Designing an antibody against a DUF1905 protein

The surface this antibody covers is a patch of aromatic side chains on neighbouring strands, bordered by loops and charged residues. It belongs to a DUF1905 domain-containing protein from an unclassified Sphingomonas. Nothing here is measured: every structure and outcome is a computed prediction.

Target sequence: MTDSDDPTHEFETALWRWTPEPPAKGSWHFVTIDGEAADAIRALGFERRMLGGARGFGAVRLRASVNGVPFETSAFPQKESGGYLLPVKAAVRKAAGVGEGDLVTIGLWA

Starting heavy and light variable domains: VH: QVQLQESGPGLVKPSETLSLTCTVSGGSISGYTWSWIRQPPGKGLEWIGYIFLSEYTLYNPSLRSRVTISVDTSKNQFSLKLSSVTAADTAVYYCARTLSPYNGDRDVDAIWGQGTMVTVSS VL: DIQMTQSPSSLSASVGDRVTITCQASQDIGNDLNWYQQKPGKAPKLLIYDATKLQTGVPSRFSGSGSGTDFTFTISSLQPEDIATYYCQQNELEPYTFGLGTKVDIK

Predicted structure:
């Protein structure tokens, strides 16, 4: 019995912050996923729609990591690019010691 | 200052679509997480789903096949459609601006509408 | 999905008593735990967010503690206006889920 828990995709990218137009407040932290990793997420979402009868398109729930810190989240499709946004929670950013502008290693189980 | 108000029919027939609108006044709909939550009479709260950045939706898996949440930025409104309703969908429906762990919500309150009762009955 | 087990389901206490409500998550949710108060016929009102942080305008007799899977909500000195049902709610992972509530009455 082999129990490999390595991510299926691993890559480095920048953590970036989105802020709304004033006077609205708050911010969101994302990484952008493209290329083969985005293709894998799209395939996972398609497989689930075929197995579960889920309607339409949309977010794909998956396991991820930021600098080895694991978490579960949803990847949201970007219509224009064909890629995905992966939001990164405050607790994950704190545990990984990362913030806006940092290069981070992303692991995906997709 | 920011206020949310639910509107829509209070009575819906089985198998039809429940349709509700939340009107946001005193603030912009942009840049926040907007949720629908329901509460069957005498019971607890159930999260239905949300929309953020006017575009990205996520729904409770138990309802996902029947739920659509959307935003009309020009009217400063967001809406819920729940198809194929049964008596089990009878509840008070709340719209809310809710907290998100993704954006550090330190400067943003949770704000709920007053709720609207929707009864599913012949 | 993350289940939130809240206890007790109800309690009665006297004015001035310390009231404690617990909430247990079925998996580690860090600090992504909120406490709501709901009075009859009204929408829920946020009291505590991020497990321990007091929402603006909420009296200091309300407090929260804990992290991970075990969380506690405390009213240090129960007042008549605190009669309500209290809910914990996690926002670590969708679907966001609520405890079943704790009804607090004055005896």
């Amino acid at each position: 019995m082999t129990d490999s828990d390595d991510p299926t995709h691993e890559f480095e990218t920048a953590l970036w912050r989105w802020t709304p137009e004033p006077p609205a407040k708050g911010s969101w932290h994302f990484v952008t996923i493209d290329g083969e990793a985005a293709d894998a997420i799209r395939a996972l979402g398609f497989e689930r729609r075929m197995l579960g009868g889920a309607r339409g398109f949309g977010a794909v729930r998956l396991r991820a990591s930021v600098n080895g810190v694991p978490f579960e989240t949803s990847a949201f499709p970007q219509k224009e690019s064909g890629g995905y946004l992966l939001p990164v929670k405050a607790a994950v950013r704190k545990a990984a010691g990362v913030g806006e502008g940092d290069l981070v290693t992303i692991g995906l189980w997709a | 200052q920011v206020q949310l108000q639910e509107s829509g029919p209070g009575l819906v027939k089985p198998s039809e679509t429940l349709s509700l609108t939340c009107t946001v006044s005193g603030g912009s709909i942009s840049g926040y997480t907007w949720s629908w939550i329901r509460q069957p009479p005498g019971k607890g709260l159930e999260w239905i789903g949300y929309i953020f950045l006017s575009e990205y939706t996520l729904y409770n898996p138990s309802l996902r096949s029947r739920v659509t949440i959307s935003v009309d930025t020009s009217k400063n409104q967001f809406s819920l459609k729940l198809s194929s309703v049964t008596a089990a969908d009878t509840a008070v429906y709340y719209c809310a601006r809710t907290l998100s762990p993704y954006n550090g919500d330190r400067d943003v309150d949770a704000i709920w509408g007053q709720g609207t009762m929707v009864t599913v009955s012949s | 999905d993350i289940q939130m087990t809240q206890s007790p389901s109800s309690l009665s206490a006297s004015v001035g008593d310390r009231v404690t409500i617990t909430c247990q998550a079925s998996q580690d949710i860090g600090n992504d735990l909120n406490w709501y108060q709901q009075k009859p016929g009204k929408a829920p009102k946020l009291l505590i967010y991020d497990a321990t942080k007091l929402q603006t305008g909420v009296p200091s007799r309300f407090s929260g503690s804990g992290s991970g899977t075990d969380f506690t909500f405390t009213i240090s000195s129960l007042q008549p206006e605190d009669i309500a049902t209290y809910y914990c709610q996690q926002n670590e992972l969708e679907p966001y889920t609520f405890g079943l509530g704790t009804k607090v009455d004055i005896k």

Numbering runs sequentially along each chain, without an antibody scheme. Each round mutates the template, the best design so far, and is judged against it.

Round 1. Heavy P101T replaces a CDR-H3 proline that only grazes target Lys89 and Ala90. Is there any binding benefit?

Prediction: Yes, a computed benefit, and the mutation joins the template. Threonine grazes the same residues, so contacts do not explain the gain. Removing proline's ring may let the loop settle more comfortably.

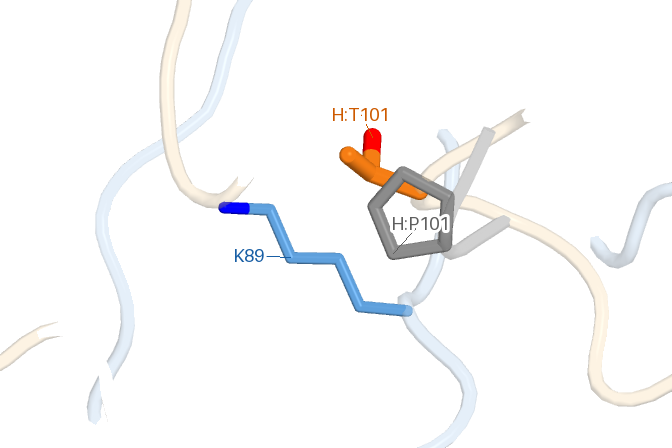
Heavy P101T beside target Lys89, with the old side chain gray, the new one orange and the target blue. Only one of the repeated predictions is pictured each time, with dashes for its possible hydrogen bonds; the text counts only contacts that most of the models share.

Round 2. Heavy Y56K replaces a CDR-H2 tyrosine resting on target Phe76 and Leu85. How does this variant fare against the template?

Prediction: It fares about equally, and the template stays. Lysine keeps target Phe76, loses Leu85 and hydrogen-bonds to the Pro77 backbone, while heavy Tyr102 gains a hydrogen bond to target Thr73. The polar gains may offset the lost packing.

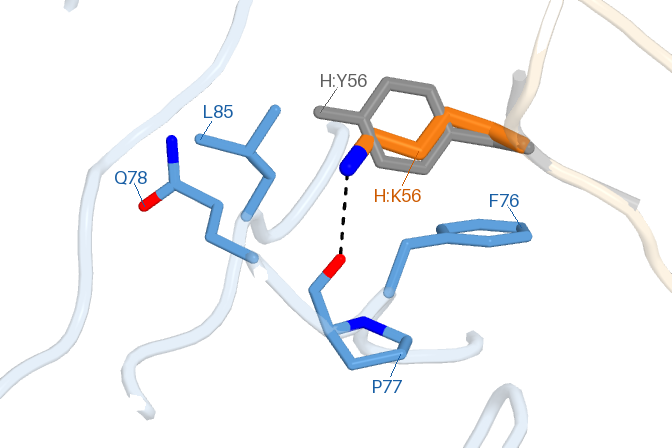
Heavy Y56K with target Phe76, Pro77, Gln78 and Leu85.

Round 3. Heavy T101P restores proline where threonine brushes target Lys89 and Ala90, and light L93S replaces a CDR-L3 leucine lying against target Arg61 and Glu72. Is the pair an improvement?

Prediction: No, a step backward, and neither mutation is kept. The proline just reaches target Lys89, and serine trades leucine's packing for a hydrogen bond to target Arg61. A stiffer loop or lost packing could be responsible; this round cannot separate them.

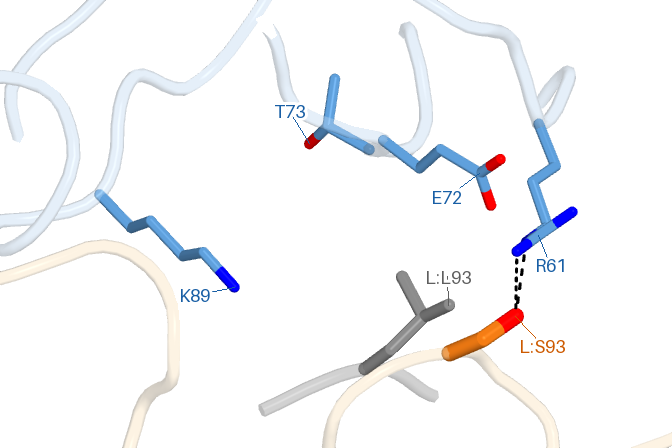
Light L93S with target Arg61, Glu72, Thr73 and Lys89.

Round 4. Light P95Y replaces a CDR-L3 proline in faint contact with target Arg61. Would it hurt the antibody's grip?

Prediction: Yes, binding is expected to weaken, so proline stays. Tyrosine finds no lasting contact. Light Glu94 exchanges its backbone hydrogen bond to target Arg61 for a salt bridge, heavy Leu58 leaves target Phe76, and heavy Thr101 settles against target Lys89. This proline probably holds its loop in a useful shape.

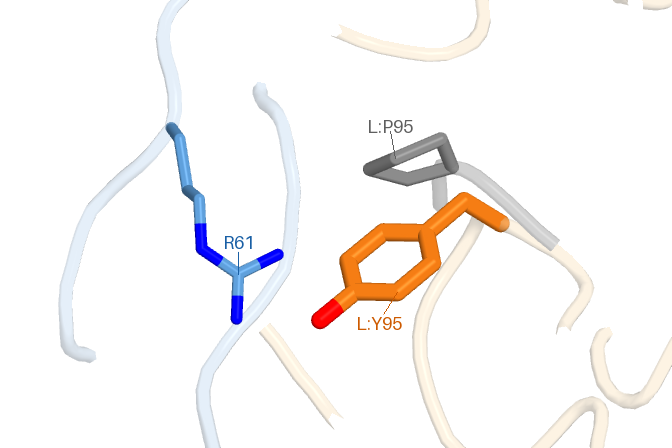
Light P95Y with target Arg61.

Round 5. Light L93M replaces the leucine against target Arg61 and Glu72. Which binds more strongly, variant or template?

Prediction: The template is modelled as stronger and is retained. Methionine keeps only target Arg61. Light Glu92 and Glu94 lose their backbone hydrogen bonds to target Lys89 and Arg61, respectively, and heavy Tyr102 leaves that lysine. Leucine's branched shape may brace this region better than a flexible chain.

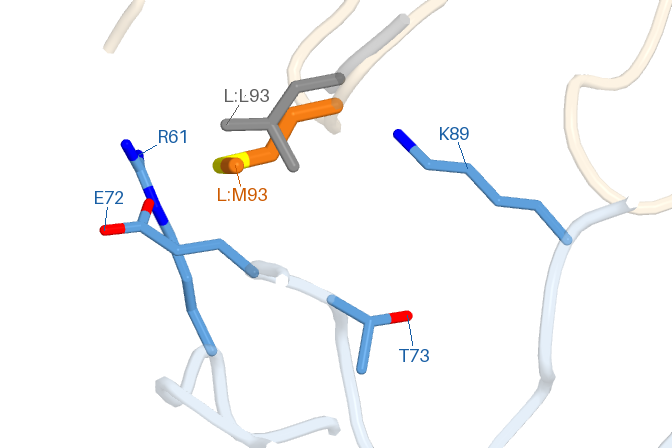
Light L93M with target Arg61, Glu72, Thr73 and Lys89.

Round 6. Heavy F52W enlarges a CDR-H2 phenylalanine nestled among target Trp28, Phe30 and Phe76. Does binding benefit?

Prediction: No, it is a predicted liability and is dropped. Tryptophan keeps those partners and adds target Pro87, and heavy Asp105 hydrogen-bonds to target Ser27. However, heavy Asn103 leaves that serine, and target Lys89 loses heavy Tyr102 and its backbone hydrogen bond with light Glu92. The bulkier ring may displace neighbouring loops.

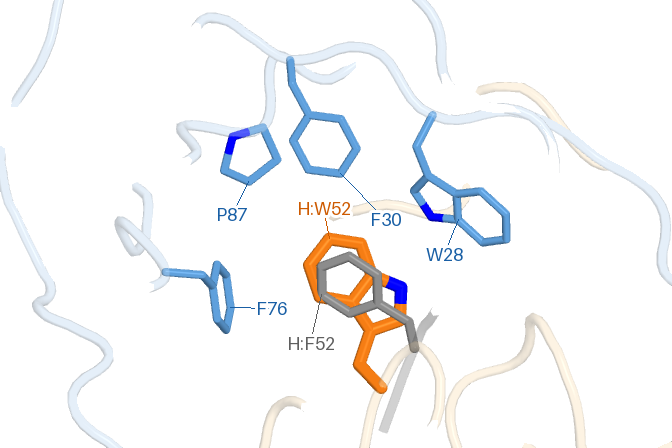
Heavy F52W with target Trp28, Phe30, Phe76 and Pro87.

Round 7. Heavy F52H puts a smaller, polar ring where phenylalanine meets target Trp28, Phe30 and Phe76. How does it compare with the template?

Prediction: It fares worse and is set aside. Histidine retains only target Trp28, and heavy Asn103 leaves target Ser27, although heavy Tyr102 and light Leu93 both reach target Thr73. The aromatic patch seems to prefer a more hydrophobic partner.

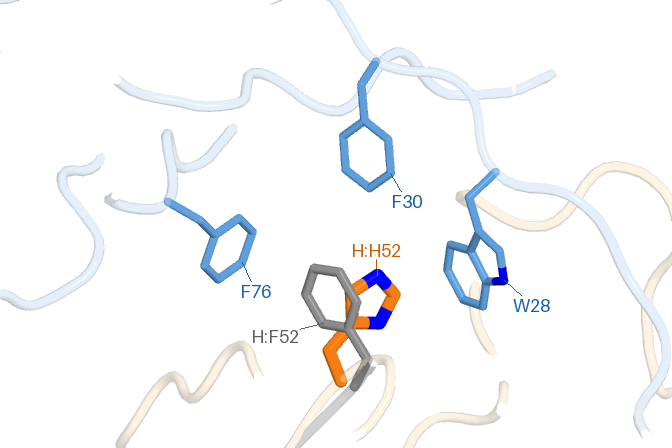
Heavy F52H with target Trp28, Phe30 and Phe76.

Round 8. Light L93E introduces a negative charge where leucine touches target Arg61 and Glu72. Does it improve on the template?

Prediction: No, it loses ground, and leucine stays. Glutamate lies along target Arg61 and forms a salt bridge with it, but sits near the negative target Glu72. Heavy Asp105 gains a salt bridge to target Arg93, while contacts with target Lys89 and Ser27 are lost. Repulsion and the loss of leucine's fit plausibly outweigh the new charge pairs.

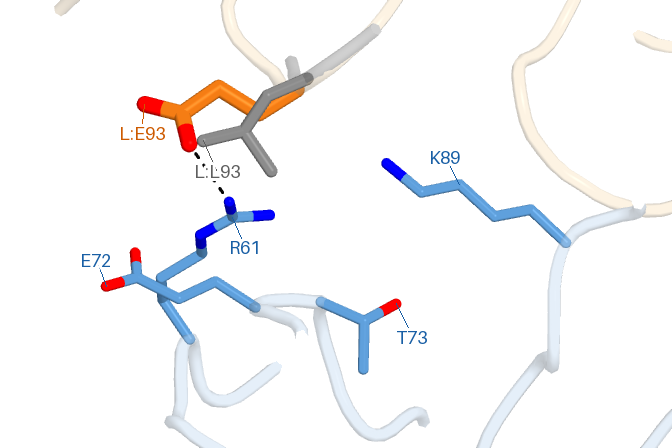
Light L93E with target Arg61, Glu72, Thr73 and Lys89.

Round 9. Heavy G104D adds an acidic side chain to CDR-H3, where glycine skims target Ala90 and Arg93. Would it loosen the antibody's hold?

Prediction: No, the computed hold improves, and this variant becomes the template. Aspartate forms a salt bridge with target Arg93, on a helix, and a hydrogen bond with target His29. It also rests against target Ser27, their backbones hydrogen-bonded. Heavy Asn103 gives up its packing on that serine, while heavy Thr101 now lies against target Lys89 and hydrogen-bonds to it. The aspartate probably anchors the loop to polar groups that glycine leaves unused.

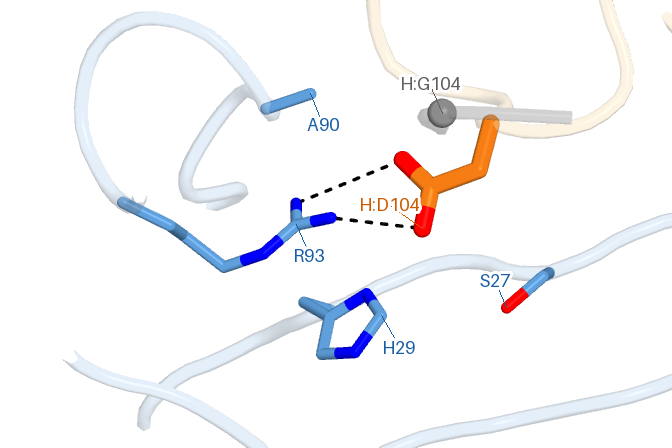
Heavy G104D with target Ser27, His29, Ala90 and Arg93.

Round 10. Heavy Y56T shortens the side chain covering target Phe76 and Leu85. Which ranks as the stronger binder, variant or template?

Prediction: Neither; they are modelled as equivalent, and tyrosine stays. Threonine keeps only target Phe76. Elsewhere, gains at target Gly26 and Arg61 accompany losses at target Lys25 and Phe30. As with lysine here, reaching target Leu85 appears dispensable.

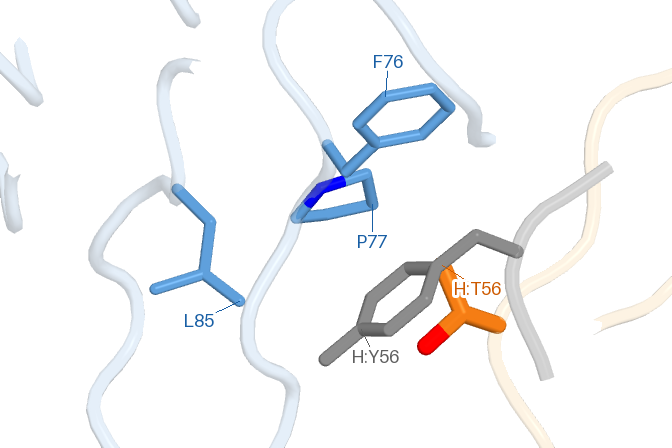
Heavy Y56T with target Phe76, Pro77 and Leu85.

Round 11. Heavy S30R replaces a CDR-H1 serine that scarcely reaches target Ala24. Is there anything to gain in binding?

Prediction: No benefit or harm is expected, and the template stands. Arginine makes the same glancing contact, so its charge probably finds no partner at this edge of the interface.

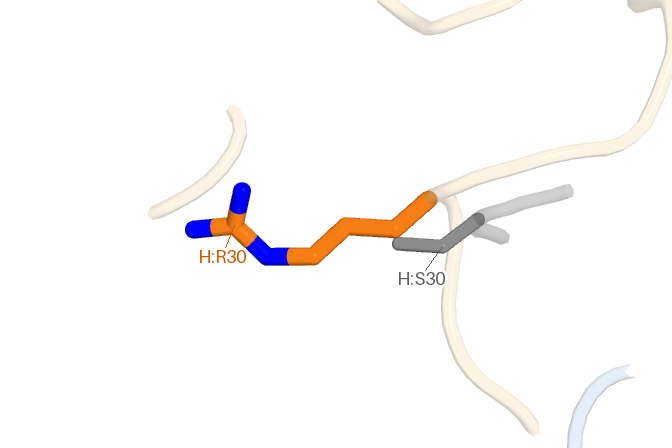
Heavy S30R, with no target residue near enough to be drawn.

Round 12. Light Q27N shortens a CDR-L1 glutamine that brushes target Glu72. How does the variant fare?

Prediction: About as well as the template, which is kept. Asparagine has no stable target contact. Heavy Phe52 and Tyr102 lose their packing against target Trp28, and heavy Asp105 leaves target Gly26. The mutated position seems peripheral, but the contacts do not explain why those other losses carry no evident cost.

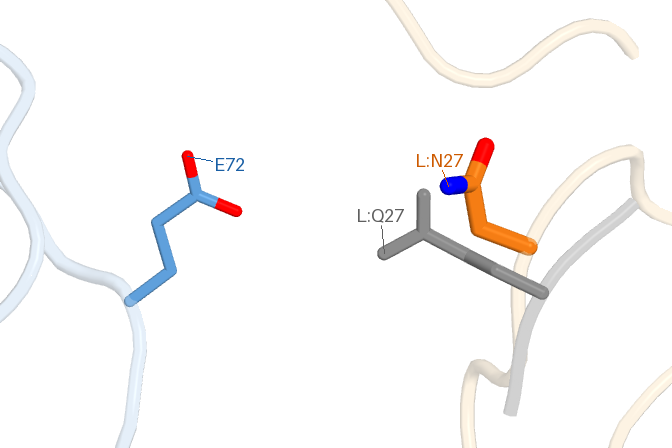
Light Q27N with target Glu72.

Round 13. Heavy T101Y replaces the threonine that lies against target Lys89 and hydrogen-bonds to it. Is this an improvement?

Prediction: No, it is a setback, and threonine remains. Tyrosine still touches target Lys89 but hydrogen-bonds to target Thr73 instead. Heavy Tyr102 loses the lysine, while heavy Asp104 adds a hydrogen bond to target Ser27. A large ring may crowd an arrangement that suits a small polar residue.

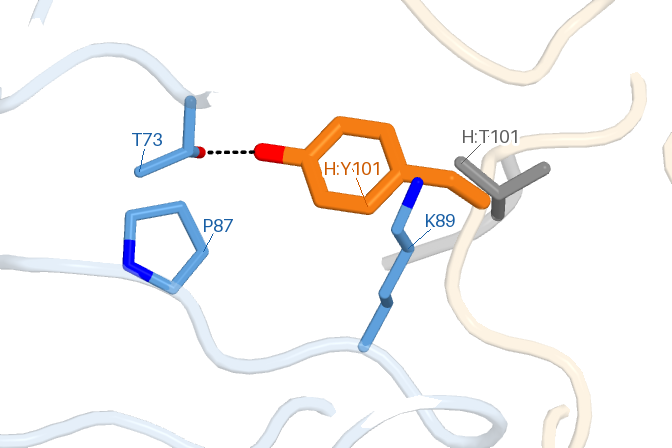
Heavy T101Y with target Thr73, Pro87 and Lys89.

Round 14. Heavy F52M replaces the phenylalanine among target Trp28, Phe30 and Phe76, and heavy T98I replaces a CDR-H3 threonine with no persistent target contact. Would the pair hurt the grip?

Prediction: No, the grip is expected to improve, and both enter the template. Methionine touches target Trp28 and Phe76, while isoleucine stays off the target. Light Asp1 gains a salt bridge to target Arg61, but contacts with target Lys25, Phe30 and Lys79 are lost, so contacts alone do not explain the result. Methionine may offer an adaptable hydrophobic fit, or isoleucine may support the loop from within. Neither can be credited separately.

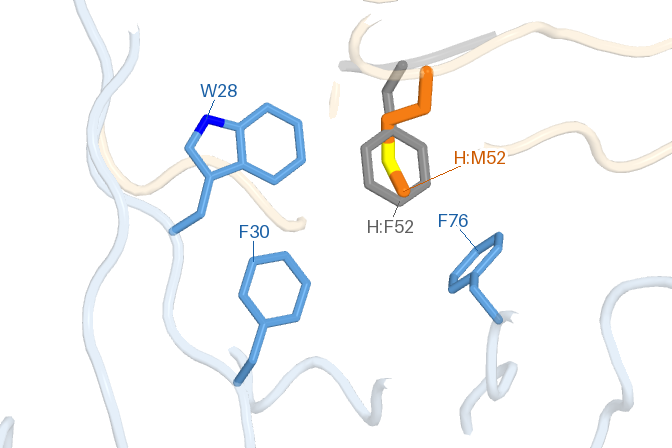
Heavy F52M with target Trp28, Phe30 and Phe76.

Round 15. Heavy T101P returns proline in place of the threonine that touches and hydrogen-bonds to target Lys89. Which binds more strongly, variant or template?

Prediction: The template has the stronger computed binding and stays. Proline rests against target Lys89 but loses the hydrogen bond. Threonine's advantage in round 1 comes without that bond, so backbone freedom may matter alongside the hydroxyl.

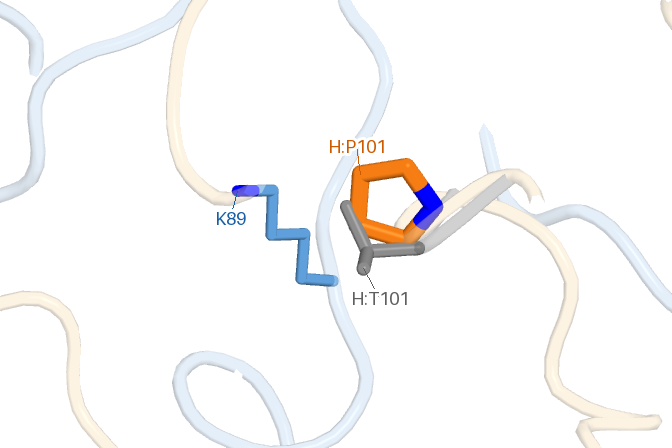
Heavy T101P with target Lys89.

The best design overall comes from round 14. It carries heavy F52M, T98I, P101T and G104D and is predicted to bind far better than the start, with a confidently modelled interface.

Final sequences: VH: QVQLQESGPGLVKPSETLSLTCTVSGGSISGYTWSWIRQPPGKGLEWIGYIMLSEYTLYNPSLRSRVTISVDTSKNQFSLKLSSVTAADTAVYYCARILSTYNDDRDVDAIWGQGTMVTVSS VL: DIQMTQSPSSLSASVGDRVTITCQASQDIGNDLNWYQQKPGKAPKLLIYDATKLQTGVPSRFSGSGSGTDFTFTISSLQPEDIATYYCQQNELEPYTFGLGTKVDIK

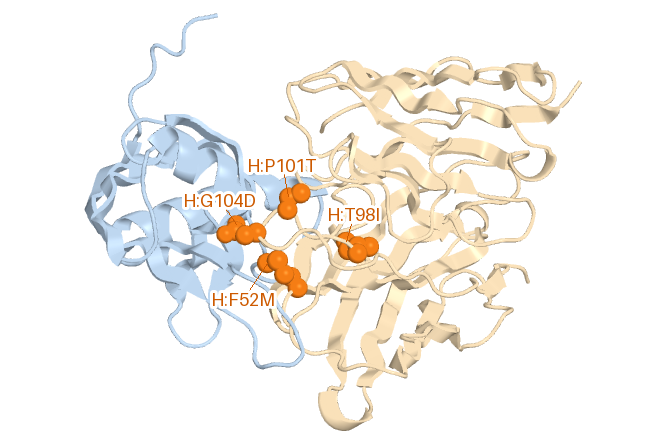
The final complex, with the target pale blue, the antibody pale orange and the side chains that differ from the start as orange spheres.

The predictions favor hydrophobic cover over target Trp28 and Phe76, supplied by heavy Tyr102 and by CDR-H2 residues including heavy Tyr50, Met52, Leu53 and Leu58. Heavy position 52 suits a moderately sized nonpolar residue: phenylalanine, or methionine when paired with heavy Ile98. Around this patch, they favor a small hydroxyl-bearing threonine at heavy 101 for target Lys89 and aspartate at heavy 104 for target Ser27 and Arg93. Light Leu93 and Pro95 are worth keeping, probably because they position light Glu92 and Glu94 against target Lys89 and Arg61.

The mutations tried at heavy 30, heavy 56 and light 27 make little predicted difference. The predictions argue against tryptophan or histidine at heavy 52, proline or tyrosine at heavy 101, methionine or glutamate at light 93, and tyrosine at light 95, even though several of these bring new contacts.